# Mutations at a nanobody's interface with destrin

The target is destrin, an actin-depolymerizing protein: MASGVQVADEVCRIFYDMKVRKCSTPEEIKKRKKAVIFCLSADKKCIIVEEGKEILVGDVGVTITDPFKHFVGMLPEKDCRYALYDASFETKESRKEELMFFLWAPELAPLKSKMIYASSKDAIKKKFQGIKHECQANGPEDLNRACIAEKLGGSLIVAFEGCPV

The starting nanobody is: EVQLVESGGGLVQAGGSLRLFCAASGFNFSVSYMAWLRQAPGKRREWVATISISGRAYYADSVKDRFTISRDNAKNTVSLQMNSLKPEDTAIYFCARELRFRDPDNEGVYDYWGQGTQVTVSS

Folding the sequences together gives this model.
Amino acid sequence: MASGVQVADEVCRIFYDMKVRKCSTPEEIKKRKKAVIFCLSADKKCIIVEEGKEILVGDVGVTITDPFKHFVGMLPEKDCRYALYDASFETKESRKEELMFFLWAPELAPLKSKMIYASSKDAIKKKFQGIKHECQANGPEDLNRACIAEKLGGSLIVAFEGCPV
Amino acid sequence: EVQLVESGGGLVQAGGSLRLFCAASGFNFSVSYMAWLRQAPGKRREWVATISISGRAYYADSVKDRFTISRDNAKNTVSLQMNSLKPEDTAIYFCARELRFRDPDNEGVYDYWGQGTQVTVSS
């Protein structure tokens, strides 16, 4: 059952930009989100972008060495979040990028937060049409490279974010 | 300031070999995907090979089994060993950092480029 929580237009715009990959110039691609975190607004009526919690494609290999580790480090220990992460991985034949949706619901999050995020998940997923990968994580142990590689394609995946798995 | 400097180009007879080098500076080379591309006269620039952060290599069908891409992270260099060269390999060869790998629907995207080194294969 939907919680009645709205999804901010900016969240939908960010998803569309990340999913479609419309940008073709290097300058545009560098400004693209690699990772973004969403949270509930203070009044709990709306899912919004968490300011200051993003990774840009242009940060990788410049200011950020390990983008997935950096992404996990942005998730709060004591509260829930949603996130999008544009996963870069390799098979024996190619390098691929696919968008992953996350529900971060750590053990130390308040029960009310866990309930709101769980019940609002379907509302945000309805806005995220075409997304192939969803991961619920309850702690950092759910966000290791092997777990992510399994969700992306199992034994076909030979590297995640440039590191062998 | 980012720099990619290619070297090793030249004139070679068909069936011969050349080794190209690319010296990189001004960015974190060891966590970057690197590529070689080439442009023949009157043609579009085409992808030749990519090397991943861990050293896994990918090749265009036209050069597979003849060309070998490699990297030396200690020296911040990428190289391209080109064997069994053919006249159709004649082109300017560019070293580039890869932001987005190509797929059937999209060209690859590269943000840093060298000025290129000429390879000419005579028959």
């Amino acid at each position: 059952m939907a919680s009645g929580v709205q999804v901010a237009d900016e969240v939908c715009r960010i998803f569309y930009d990340m999913k479609v990959r419309k940008c073709s110039t290097p300058e545009e691609i560098k400004k693209r989100k690699k990772a973004v975190i969403f949270c509930l607004s203070a009044d709990k009526k709306c899912i919004i972008v968490e300011e200051g919690k993003e990774i840009l494609v242009g940060d990788v290999g410049v200011t950020i060495t390990d983008p997935f580790k950096h992404f996990v480090g942005m998730l709060p220990e004591k509260d829930c979040r949603y996130a999008l992460y544009d996963a870069s991985f390799e098979t024996k034949e190619s390098r691929k990028e696919e968008l992953m949706f996350f529900l971060w619901a750590p053990e130390l999050a308040p029960l009310k937060s866990k309930m709101i995020y769980a019940s609002s998940k379907d509302a945000i997923k309805k806005k995220f049409q075409g997304i192939k990968h969803e991961c619920q994580a309850n702690g950092p142990e759910d966000l290791n490279r092997a777990c992510i590689a399994e969700k992306l394609g199992g034994s076909l995946i030979v590297a995640f974010e440039g590191c062998p798995v | 300031e980012v720099q990619l400097v290619e070297s090793g180009g030249g004139l070679v007879q068909a069936g011969g070999s050349l080794r190209l080098f690319c010296a990189a500076s001004g960015f974190n080379f060891s966590v970057s995907y690197m590529a070689w591309l080439r442009q023949a006269p009157g043609k579009r620039r085409e992808w030749v090979a990519t090397i991943s952060i861990s050293g896994r290599a990918y090749y265009a069908d036209s050069v597979k089994d003849r060309f070998t891409i490699s990297r030396d992270n200690a020296k911040n260099t990428v190289s391209l060993q080109m064997n069994s060269l053919k006249p159709e390999d004649t082109a300017i060869y560019f070293c580039a950092r890869e932001l987005r790998f190509r797929d059937p629907d999209n060209e690859g995207v590269y943000d840093y480029w060298g000025q290129g080194t000429q390879v000419t294969v005579s028959s």

Numbering runs sequentially along each chain, not by an antibody scheme. The nanobody's CDR1 lies against the target loop around Gly61. CDR2 meets the target's Glu90 strand and its C-terminal stretch from Val158 to Pro164, while CDR3 reaches from target Arg95 to the helix bearing Pro26, Ile29 and Lys30. All structures and binding outcomes here are computed predictions, not measurements.

## Threonine in place of Val31

Compared with the starting design, the candidate carrying threonine in place of Val31 shows essentially no change in predicted affinity. Valine rests against target Gly61, whereas the similarly sized, more polar threonine only grazes target Gly61 and Thr65. The valine contact seems to matter little. The parent sequence, meaning the best design so far, stays as it is.

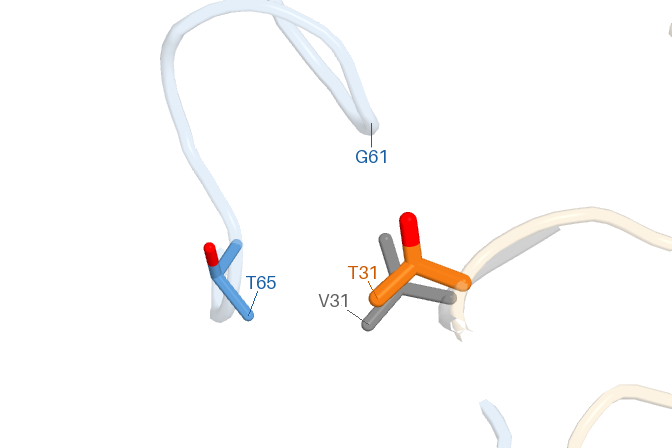
Threonine (orange) in place of Val31 (gray), with target Gly61 and Thr65 in blue. Dashes in these pictures mark polar contacts in a single prediction; a bond that most other predictions lack is treated as absent in the text.

## Aspartate in place of Phe101

The variant with aspartate in place of Phe101 is predicted to bind less avidly than the parent sequence. The CDR3 ring lies against target Ser94 and Arg95, and aspartate cannot be placed reliably. A negative charge near arginine might look attractive, but it apparently cannot replace a broad aromatic surface. Phe101 stays.

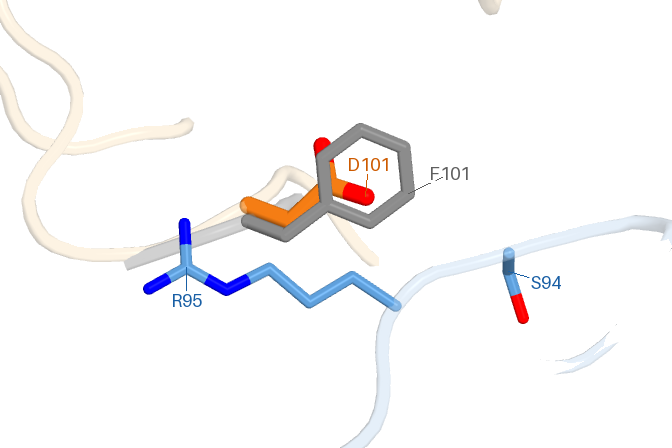
Aspartate in place of Phe101, with target Ser94 and Arg95.

## Proline in place of Ile53

Modelled binding moves upward with proline in place of Ile53. Both residues sit against target Gly162, and binder Val31 loses its contact with target Gly61, so the contacts do not explain the gain. Proline may hold CDR2 in a suitable shape, and it is carried forward.

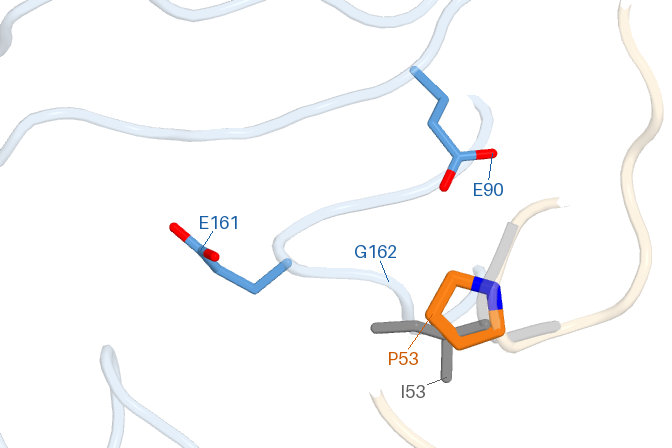
Proline in place of Ile53, with target Glu90, Glu161 and Gly162.

## Threonine in place of Asn28

Against the parent sequence, threonine in place of Asn28 brings a gain in predicted affinity. This CDR1 position keeps its close contact and backbone-to-backbone hydrogen bond with target Gly61, but trades a hydrogen bond to target Thr65 for another to the Gly61 backbone. The short hydroxyl side chain may suit the main chain that glycine leaves exposed. Thr28 joins the parent sequence.

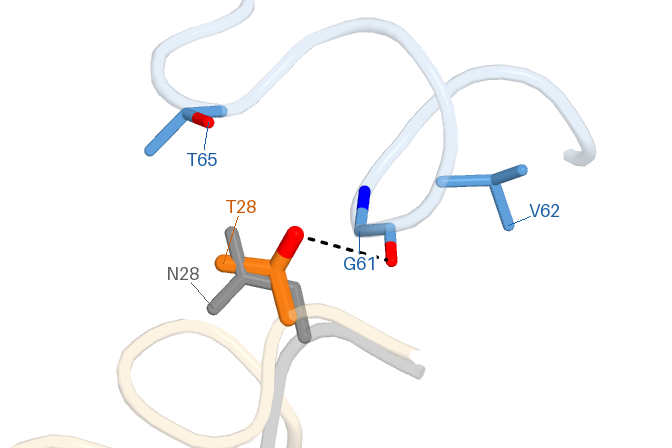
Threonine in place of Asn28, with target Gly61, Val62 and Thr65.

## Lysine in place of Tyr112

With lysine in place of Tyr112, the nanobody is expected to bind far less avidly than the parent sequence. The tyrosine only brushes target Lys30 and Val62, and lysine's position is uncertain. Perhaps the ring supports the base of CDR3, or the new charge is repelled by target Lys30. Tyr112 is retained.

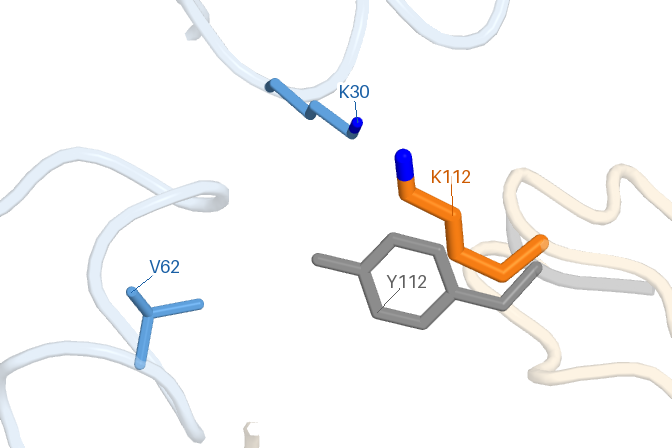
Lysine in place of Tyr112, with target Lys30 and Val62.

## Glycine in place of Ser54

Computed binding moves neither up nor down with glycine in place of Ser54. Serine's contact with target Pro164 gives way to a main-chain hydrogen bond with target Gly162, and binder Leu99 gains a backbone hydrogen bond to target Arg95. The exchange looks roughly even, and the parent sequence keeps serine.

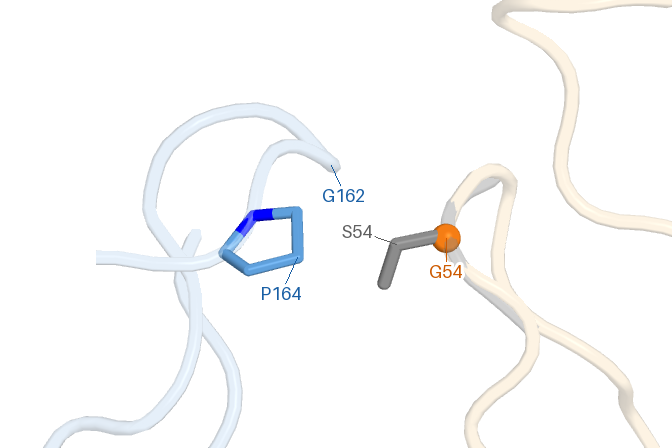
Glycine in place of Ser54, with target Gly162 and Pro164.

## Histidine in place of Pro53

The candidate carrying histidine in place of Pro53 shows a large loss of predicted affinity relative to the parent sequence. Proline nestles against target Gly162, while histidine has no dependable placement. A bulky polar ring may fit poorly so near the target backbone, and any stiffening of the loop by proline would be lost. Pro53 stays.

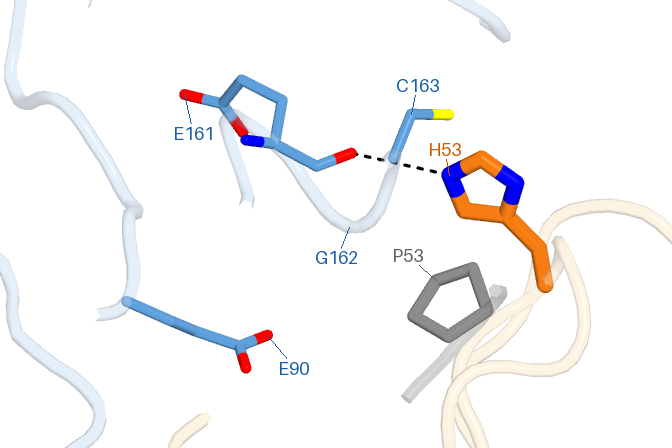
Histidine in place of Pro53, with target Glu90, Glu161, Gly162 and Cys163.

## Methionine in place of Arg97

The variant with methionine in place of Arg97 is predicted to bind far less avidly than the parent sequence. Arginine sits near the like charge of target Lys30, so a neutral residue might seem a relief, yet methionine finds no lasting target contact. Binder Tyr112 now leans on target Lys30 while binder Asp111 stops doing so, and binder Tyr58 loses its hydrogen bond to the backbone of target Thr91. Arg97, which is kept, may help organize the wider binding surface.

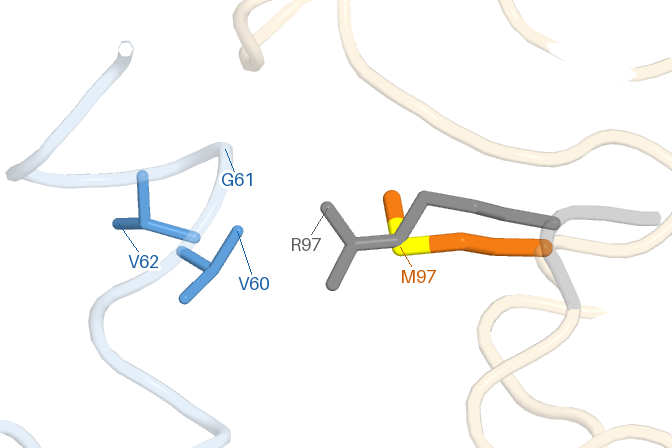
Methionine in place of Arg97, with target Val60, Gly61 and Val62.

## Tyrosine in place of Thr28

Per the model, binding rises above that of the parent sequence with tyrosine in place of Thr28. Threonine's side-chain hydrogen bond goes, but the main-chain bond to target Gly61 survives, and the ring spreads across target Gly61, Val62, Thr63 and Thr65. Covering more of this loop probably outweighs the lost bond. Tyr28 is carried forward.

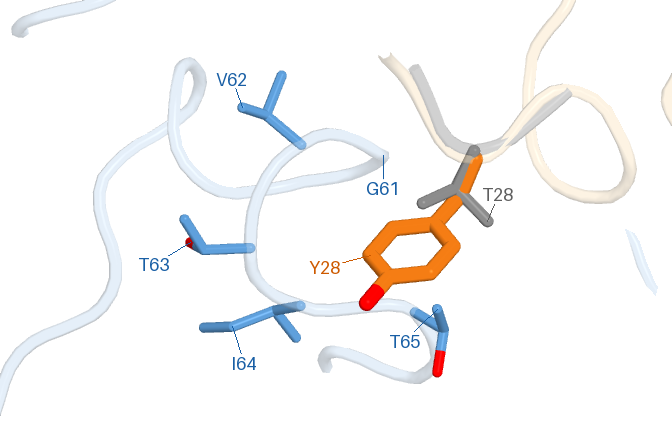
Tyrosine in place of Thr28, with the target loop from Gly61 to Thr65.

## Glycine in place of Ser54, alongside Tyr28

In the updated parent sequence, glycine in place of Ser54 leaves predicted affinity about the same. Contact with target Pro164 is again exchanged for a main-chain hydrogen bond to target Gly162, which binder Tyr33 now also touches. The position appears to accept either small residue, and serine remains.

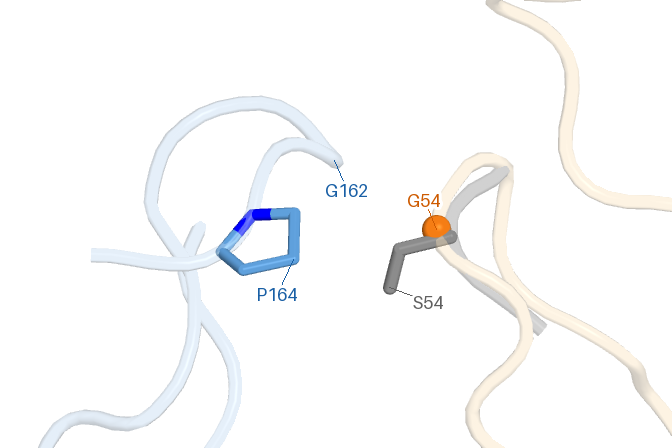
Glycine in place of Ser54, with target Gly162 and Pro164.

## Asparagine in place of Phe101

The candidate with asparagine in place of Phe101 is expected to bind less avidly than the parent sequence. Asparagine still touches target Arg95 and hydrogen-bonds to its backbone, but loses target Ser94. Taken with the aspartate result, this suggests that a large nonpolar face serves better here than a small polar group. Phenylalanine is kept.

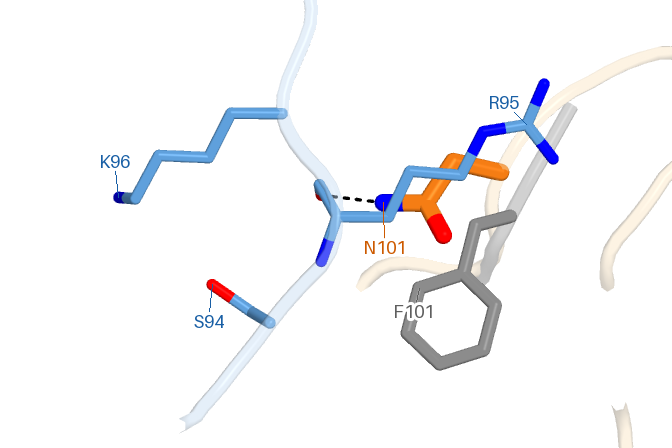
Asparagine in place of Phe101, with target Ser94, Arg95 and Lys96.

## Leucine in place of Arg97

Modelled binding moves downward with leucine in place of Arg97. In the current parent sequence, arginine hydrogen-bonds to the backbone of target Val60, whereas leucine makes no consistent target contact. Binder Arg100 gains a hydrogen bond to the backbone of target Arg21, and binder Asp111 meets target Pro26 but approaches the like charge of target Glu27. As with methionine, a hydrophobic chain seems unable to replace arginine's long polar reach, so Arg97 stays.

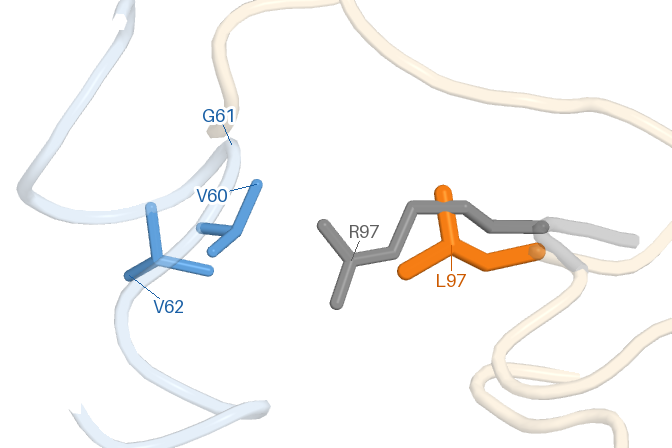
Leucine in place of Arg97, with target Val60, Gly61 and Val62.

## Alanine in place of Arg56

Compared with the parent sequence, the binder carrying alanine in place of Arg56 shows a loss of predicted affinity. This CDR2 arginine forms a salt bridge with target Glu90 and lies along target Val158, while alanine scarcely reaches Glu90. Elsewhere, binder Phe101 exchanges target Ser94 for Lys96 and Glu97, and binder Arg100 settles against target Ile29. These shifts apparently do not compensate, and Arg56 is retained.

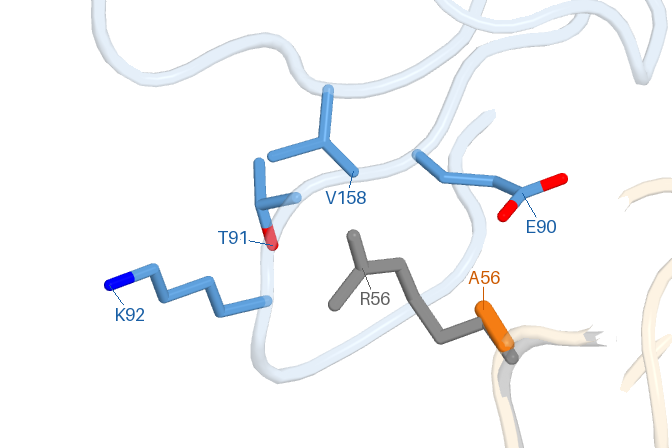
Alanine in place of Arg56, with target Glu90, Thr91, Lys92 and Val158.

## Arginine in place of Glu98

The variant with arginine in place of Glu98 is predicted to bind far less avidly than the parent sequence. Glutamate makes a salt bridge from CDR3 to target Arg95, and the incoming arginine cannot be positioned with confidence. Reversing the charge presumably turns attraction into repulsion. Glu98 stays.

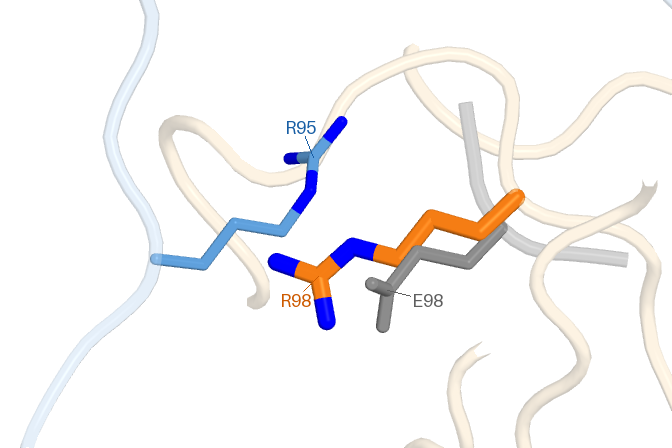
Arginine in place of Glu98, with target Arg95.

## Alanine in place of Arg100

Computed binding moves upward from the parent sequence with alanine in place of Arg100. Arginine only skims target Arg21, Cys23 and Ile29, and alanine touches target Ile29 and Arg32 just as lightly. Binder Arg56 gains a hydrogen bond to the backbone of target Lys92, and binder Leu99 reaches target Val57. Binder Tyr58 shifts from target Glu93 and Ser94 onto Arg95, while binder Phe101 loses target Ser94. Removing a loosely engaged positive charge from a basic neighborhood may let the loops seat better. Ala100 is adopted.

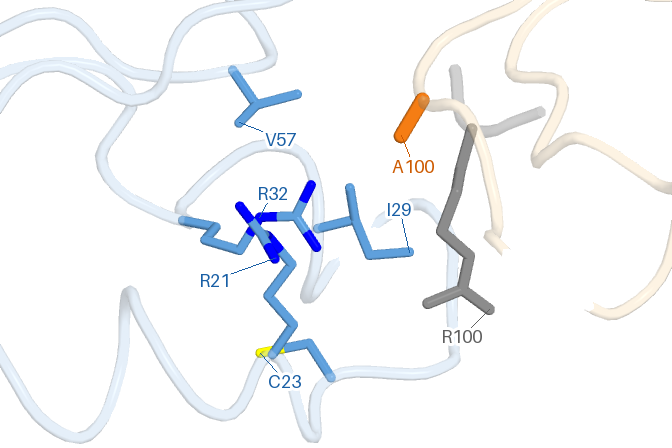
Alanine in place of Arg100, with target Arg21, Cys23, Ile29, Arg32 and Val57.

## The resulting nanobody

The best design overall carries tyrosine in place of Asn28, proline in place of Ile53 and alanine in place of Arg100. It is predicted to bind far better than the start, with a confidently modelled interface.

Its sequence is: EVQLVESGGGLVQAGGSLRLFCAASGFYFSVSYMAWLRQAPGKRREWVATISPSGRAYYADSVKDRFTISRDNAKNTVSLQMNSLKPEDTAIYFCARELAFRDPDNEGVYDYWGQGTQVTVSS

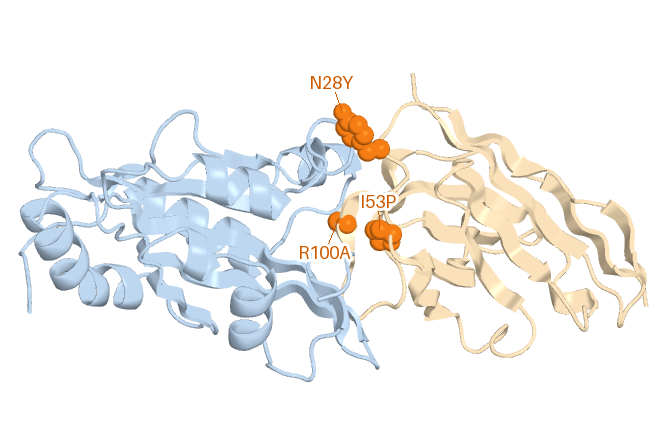
The whole complex, with destrin pale blue, the nanobody pale orange and the side chains that differ from the start as orange spheres.

## What destrin wants from a binder

The predictions favor charge pairing at the target's strands, with binder Arg56 against target Glu90 and binder Glu98 against target Arg95. They favor aromatic rings at binder positions 28 and 101, covering the target's Gly61 loop and Arg95 respectively. The binder also does best with proline at 53, arginine at 97 and tyrosine at 112, and with alanine rather than arginine at 100.

Binder Tyr33 and Tyr58 hydrogen-bond to target Glu90, and binder Leu99, Val109 and Asp111 cover the target helix, though no mutation tests them. Binder position 31 tolerates valine or threonine, and 54 serine or glycine.

The predictions argue against a positive charge at binder positions 98 or 112, histidine at 53, hydrophobic replacements at 97, small polar residues at 101 and truncation of Arg56. Sparse contact alone does not mark a residue as dispensable: binder Arg100 and Tyr112 both touch destrin only lightly, yet their replacements move predicted binding in opposite directions.